Designing a nanobody against an IS3 family transposase

The target is an IS3 family transposase from Bacilli, possibly a single domain of it.

Target sequence: MAENLLNRDFVSEAPNQKWCTDITEMKDHVGNKLYLSAVIDLYDLFIVSYRYSNRNNNQLVEETIRAAFAANPQVKPLIHSDRGSQYTSYMYHGLMEEYGFVQSMSRAGYCLDNQPIERFFRLLKSEYYYRKKFDTAFHLEAGLNRFIDYYNKRRVTLKFNGLTPLMFRNQYEMAS

Starting nanobody sequence: EVQLVESGGGLVQAGGSLRLSCVASGITIEEHALAWYRQPPGNERDWVATILDEQILYADSVKGRFTVSRDNAKNTLYLQMNSLEPEDTATYYCWDNFTLIWGQGTLVTVSS

All structures and binding effects described here are computed predictions, and nothing has been measured.

1. The first mutant makes L52I and L57F in CDR2 of the starting nanobody, our initial template. L52 lies against target R154, V156 and M167, while L57 covers target V156, T157, L158 and G162. The pair is predicted to be very harmful, so the template stays. The mutant cannot be placed reliably on the target, which leaves no new contacts to read. Both positions remain hydrophobic, so the trouble may be shape: isoleucine branches closer to the backbone, and phenylalanine is larger and flatter.

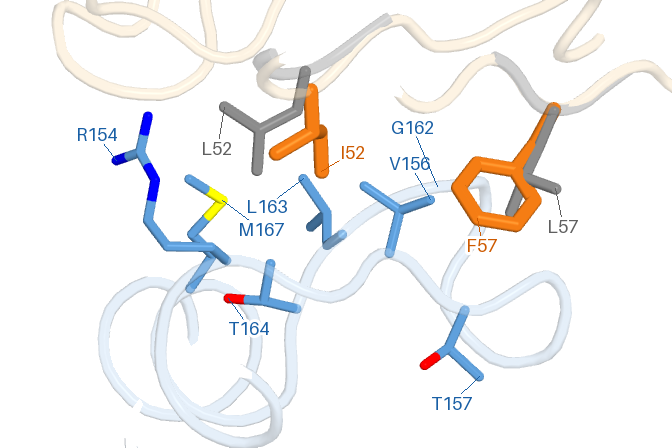
L52I and L57F laid onto the template's pose near target R154, V156, T157, G162 and M167, with old side chains gray, new ones orange and target residues blue. Dashes in these pictures mark polar contacts in a single prediction; only those that persist from model to model count as bonds in the text.

2. H32R and L34M change two CDR1 residues, neither in steady contact with the target. Together they are predicted to be harmful and are dropped. The new residues make no steady contact either, so contacts do not explain the loss. An effect on the loop's shape or support is possible.

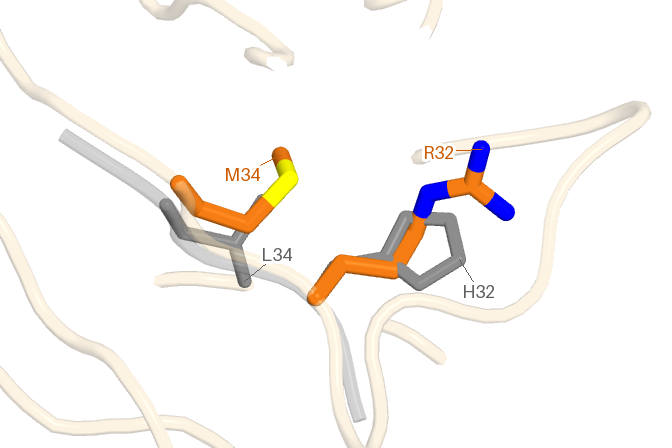
H32R and L34M, with no target residue near enough to be drawn.

3. L52N puts a polar amide in place of the leucine against target R154, V156 and M167, and L100I reshapes a CDR3 residue resting on target M174. The prediction is that this is very harmful, and the template is unchanged. No dependable binding arrangement emerges. Asparagine may be a poor partner for valine, methionine and the hydrocarbon stem of arginine, although L100I could share the blame.

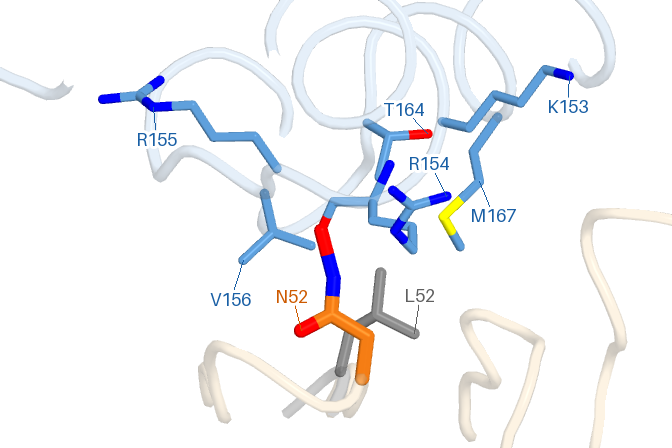
L52N beside target K153, R154, R155, V156, T164 and M167.

4. W95F and F98Q both fall in CDR3, where W95 leans on target L163 and F98 has no steady partner. This mutant is predicted to be helpful and becomes the template. F95 only grazes target Q171, while Q98 now lies against target M167. Elsewhere in the binder, L100 gains contact with target Q171 and N97 loses its contact with target M167. The gain may come from the flexible glutamine reaching the methionine, or from the loop settling differently, but the two mutations cannot be separated.

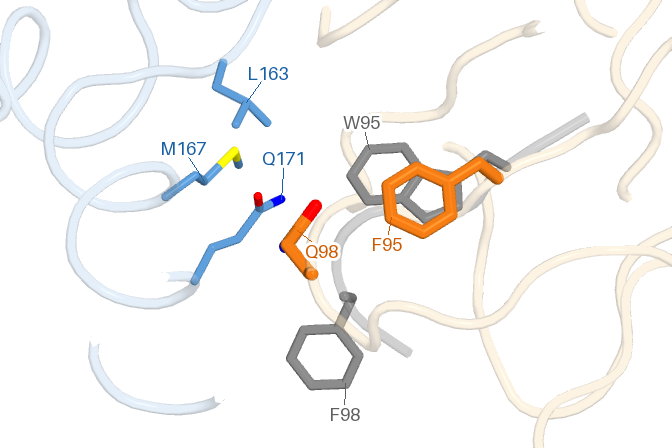
W95F and F98Q with target L163, M167 and Q171.

5. Next come N97P and L100N. In the new template, N97 touches target L163 and hydrogen-bonds to target Q171, and L100 rests on target Q171 and M174. The combination is predicted to be helpful, and both mutations are carried forward. P97 keeps the L163 contact and bonds to Q171 through its backbone, while N100 retains only M174. Proline may hold the loop in a suitable shape, and asparagine may suit a partly exposed site better than leucine does. Either could account for the gain.

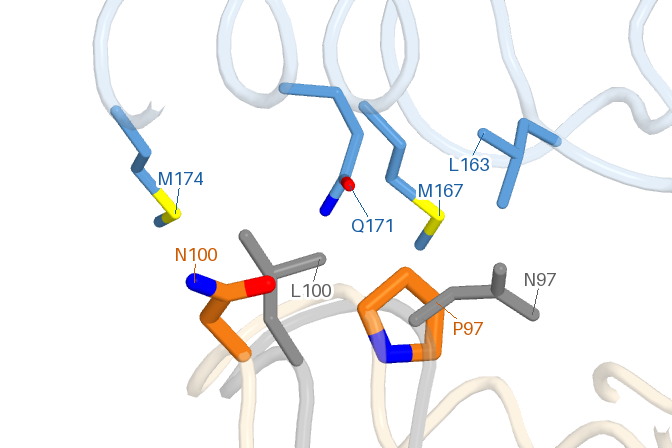
N97P and L100N with target L163, M167, Q171 and M174.

6. Q55M and L57Y return to CDR2. Q55 hydrogen-bonds to the backbone of target R154 and V156 and also nestles against V156, while L57 lies along target V156, T157 and L158. Predicted to be very harmful, the pair is discarded. The mutant has no trustworthy position on the target. Methionine cannot replace the hydrogen bonds of an amide, and tyrosine may be too bulky for the leucine's place.

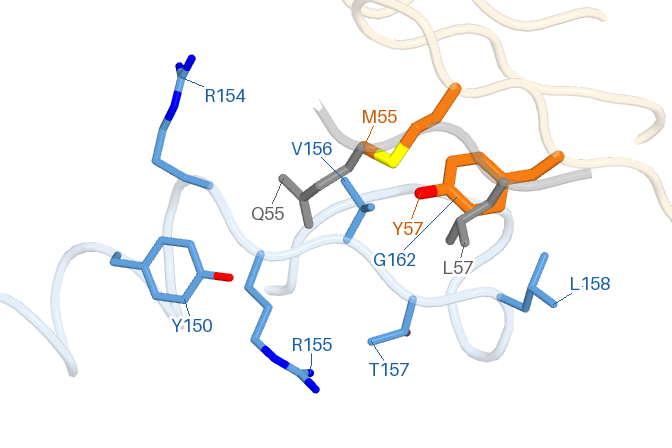
Q55M and L57Y near target Y150, R154 through L158, and G162.

7. This mutant combines E31L with L52I. E31, in CDR1, uses its backbone to hydrogen-bond to target R154, and L52 sits against target R154 and V156 in the current template. The change is predicted to be very harmful and is not kept. How the mutant would meet the target is uncertain. L52I has now fared badly with two different partners, which casts suspicion on it, though removing a negative charge near R154 may also matter.

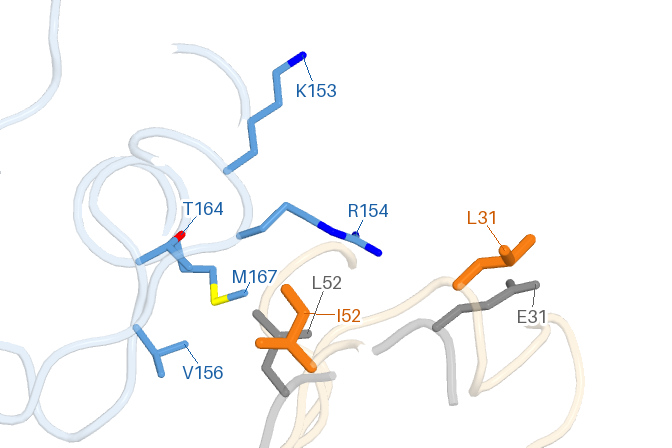
E31L and L52I near target K153, R154, V156, T164 and M167.

8. L57Y is paired with P97A. L57 runs along target V156 to L158, and P97 touches target L163 while its backbone bonds to target Q171. These mutations are predicted to be very harmful, leaving the template as it is. No reliable complex is available to inspect. Every mutant so far with an aromatic ring at binder position 57 has done badly, which suggests crowding, but alanine may also loosen CDR3.

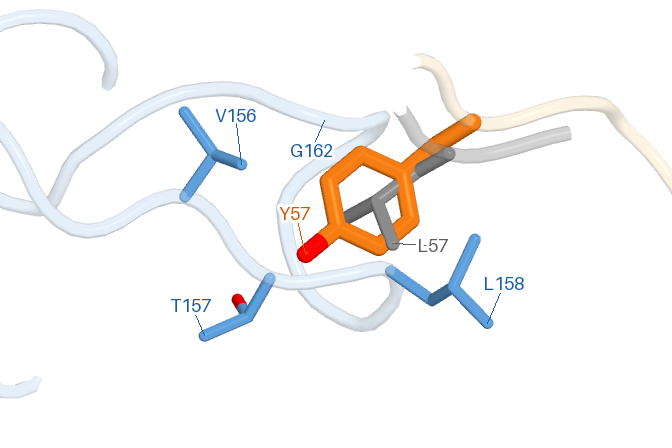
L57Y beside target V156, T157, L158 and G162.

9. T50V and L52A alter two nearby CDR2 residues. T50 hydrogen-bonds to the backbone of target N161 and touches target G162, while L52 covers target R154 and V156. The effect is predicted to be very harmful, and neither mutation is retained. The binder's placement becomes unreliable. Valine is about the size of threonine but lacks its hydroxyl, and alanine removes most of the leucine side chain, so a hydrogen bond and a hydrophobic contact are plausibly lost together.

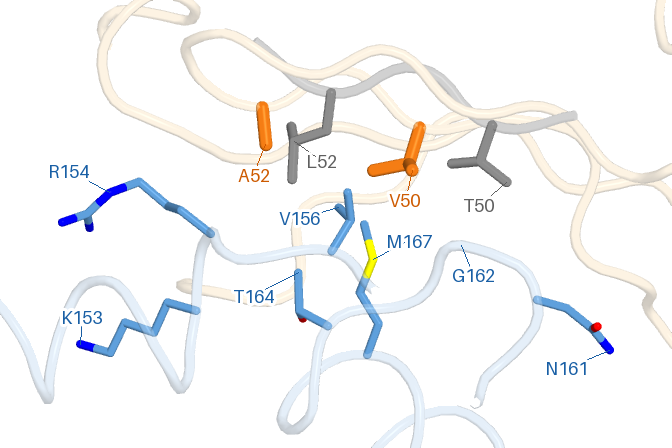
T50V and L52A with target residues including R154, V156, N161 and G162.

10. The same positions receive T50R and L52V, replacing the threonine at target N161 and G162 and the leucine at target R154 and V156. This pair too is predicted to be very harmful, so the template holds. No convincing bound structure results. Arginine is probably too long for a site so close to the target's backbone, and valine may fall short of the surface that leucine reaches.

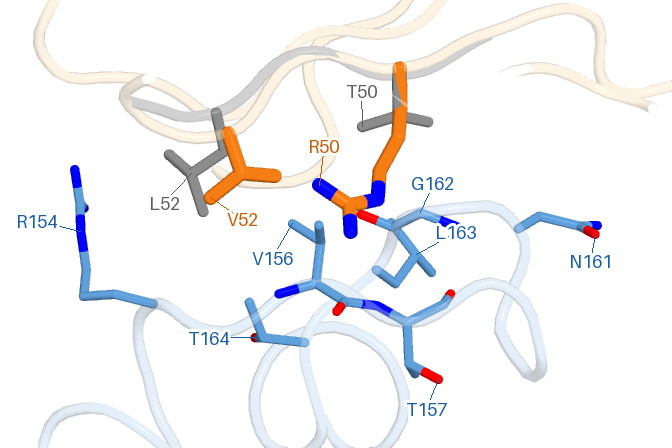
T50R and L52V laid onto the template's pose near target R154, V156, N161, G162 and L163.

11. L52S and F95I involve both CDR2 and CDR3. L52 contacts target R154 and V156, whereas F95 just brushes target Q171. The mutant is predicted to be very harmful to binding and is set aside. Its contacts cannot be assigned with confidence. A small, polar serine would probably leave V156 poorly covered. F95 has little contact to lose, although its ring could help support CDR3.

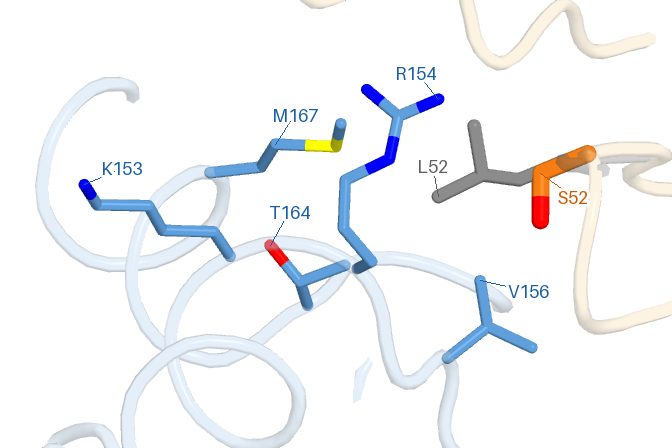
L52S laid onto the template's pose beside target K153, R154, V156, T164 and M167.

12. E31P and L52A change two binder residues that meet target R154, E31 by a backbone hydrogen bond and L52 by lying against it and target V156. A very harmful effect is predicted, and the template is retained. Again the binder has no well-defined placement. Proline may bend CDR1 away from its hydrogen bond. A simpler inference, consistent with every replacement tried at position 52, is that the site needs leucine's size and shape.

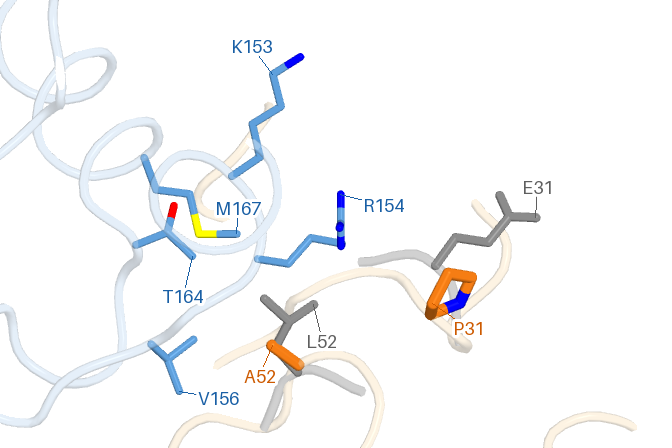
E31P and L52A near target K153, R154, V156, T164 and M167.

13. T28D changes a CDR1 residue with no steady target contact, and F95W restores the starting tryptophan where phenylalanine only skims target Q171. The pair is predicted to be helpful and gives the new template. D28 makes no steady contact, but W95 presses against both target L163 and Q171. The larger ring plausibly bridges the two, though an indirect contribution from D28 cannot be excluded. In hindsight, mutant 4 may have improved despite W95F.

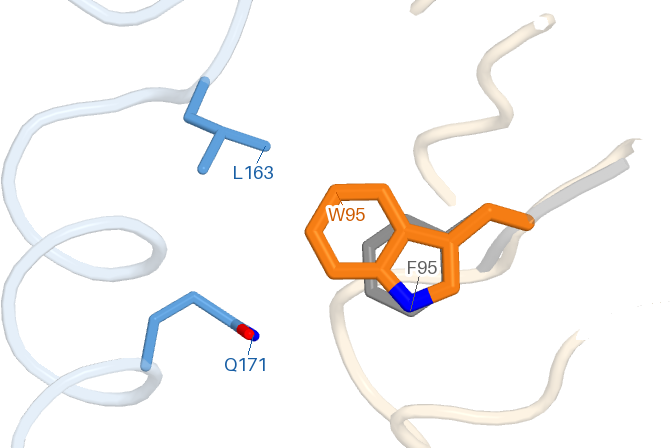
F95W with target L163 and Q171.

14. T50Q and L52Q place two glutamines in CDR2. The threonine bonds to the backbone of target N161 and touches G162, and the leucine rests on target R154 and V156. This is predicted to be very harmful, and both are rejected. The modelled complex is too uncertain to interpret. Glutamine can hydrogen-bond but may overshoot at position 50, and at position 52 it brings a polar group to a largely nonpolar contact.

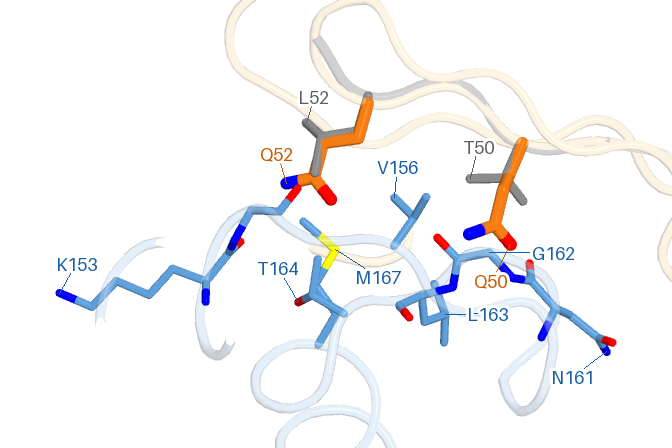
T50Q and L52Q laid onto the template's pose among target residues including R154, V156, N161 and G162.

15. E31Q removes the charge from the residue whose backbone bonds to target R154, and Y58F removes the hydroxyl from a CDR2 residue in slight contact with target L158. The mutations are predicted to be harmless, with about the same result as the template, which stays in place. Q31 keeps the backbone bond and F58 still brushes L158. Neither the charge nor the hydroxyl seems important, as is reasonable for a backbone interaction and a marginal contact.

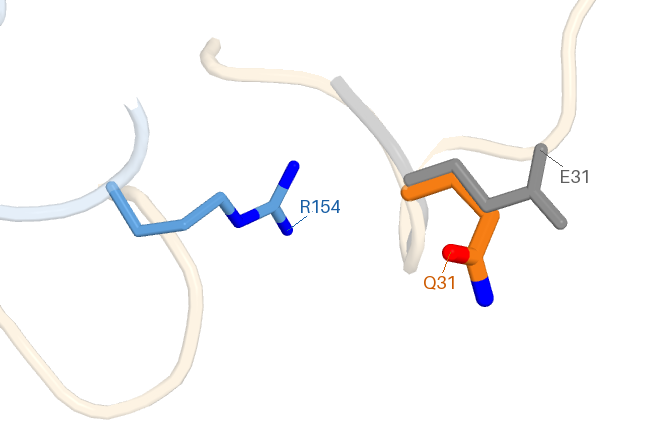
E31Q beside target R154.

16. W95S and P97N change two CDR3 residues that share target L163 and Q171. W95 lies against both, while P97 touches the first and bonds to the second through its backbone. The pair is predicted to be harmful and is not adopted. S95 has no steady contact, and N97 keeps L163 but lacks the bond to Q171. Binder framework residue W47 gains a contact with target G162. Losing the broad ring and the stiff proline together probably weakens this side of the interface.

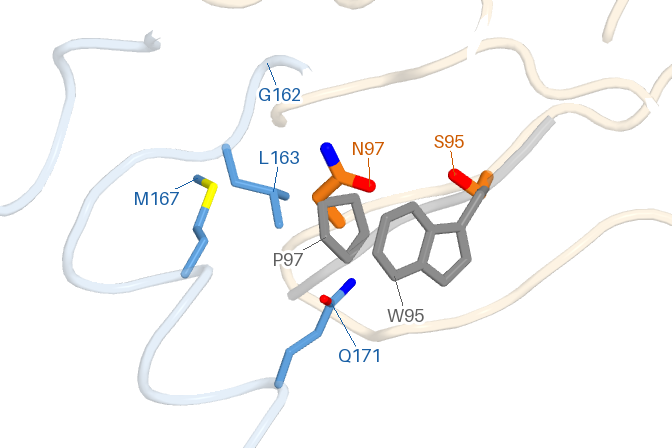
W95S and P97N with target G162, L163, M167 and Q171.

17. E31Q is now combined with L57N. E31 makes its backbone bond to target R154, and L57 spans target V156, T157 and L158. The result is predicted to be very harmful, so the template stands. No credible binding arrangement is found. Because E31Q is tolerated in mutant 15, L57N is the likely cause: a small polar amide seems unable to replace leucine against target V156 and L158.

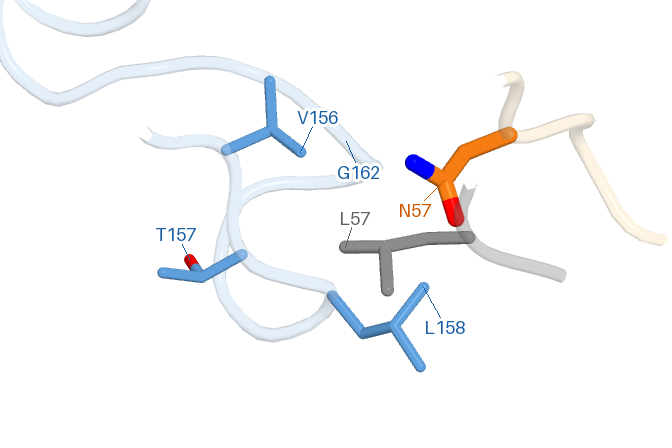
L57N beside target V156, T157, L158 and G162.

The best design overall is mutant 13. It differs from the start by T28D, N97P, F98Q and L100N, with tryptophan restored at position 95. It is predicted to be far better than the starting nanobody, and its interface is modelled with confidence.

Final nanobody sequence: EVQLVESGGGLVQAGGSLRLSCVASGIDIEEHALAWYRQPPGNERDWVATILDEQILYADSVKGRFTVSRDNAKNTLYLQMNSLEPEDTATYYCWDPQTNIWGQGTLVTVSS

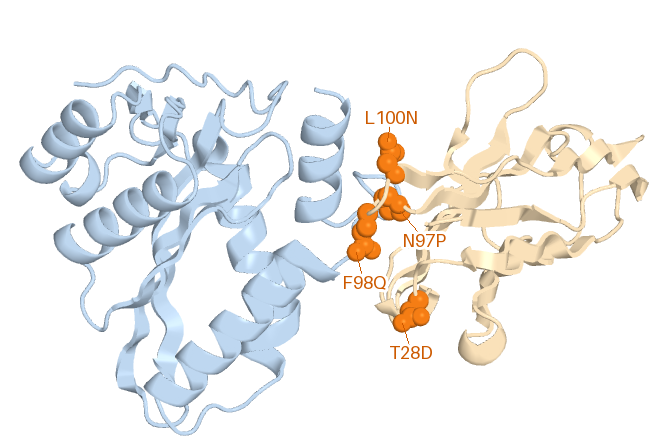
The whole final complex, with the target pale blue, the binder pale orange and the side chains that differ from the start as orange spheres.

The predictions favor a binder that keeps CDR2 closely fitted to the target stretch from R154 to G162. That means leucine at position 52 against target R154 and V156, leucine at 57 along target V156 to L158, and a small hydrogen-bonding threonine at 50 beside the backbone of target N161. Polar contacts surround these. Binder D53 forms a salt bridge with target R154, the backbone of binder position 31 bonds to the same arginine, and binder Q55 bonds to target Y150 and the backbone of R154 and V156. Binder W47, at target L158 and N161, and binder A33, at target M167, also contribute contacts, though like D53 they are untested.

On the CDR3 side, the predictions favor a large aromatic W95 and a rigid P97 against target L163 and Q171, with the amides Q98 and N100 resting on target M167 and M174. They argue against shrinking, rebranching or adding polarity to binder L52, placing an aromatic or polar residue at 57, replacing T50 or Q55, and giving up W95 and P97 together. Since every mutant carries two mutations, these preferences for single positions remain inferences.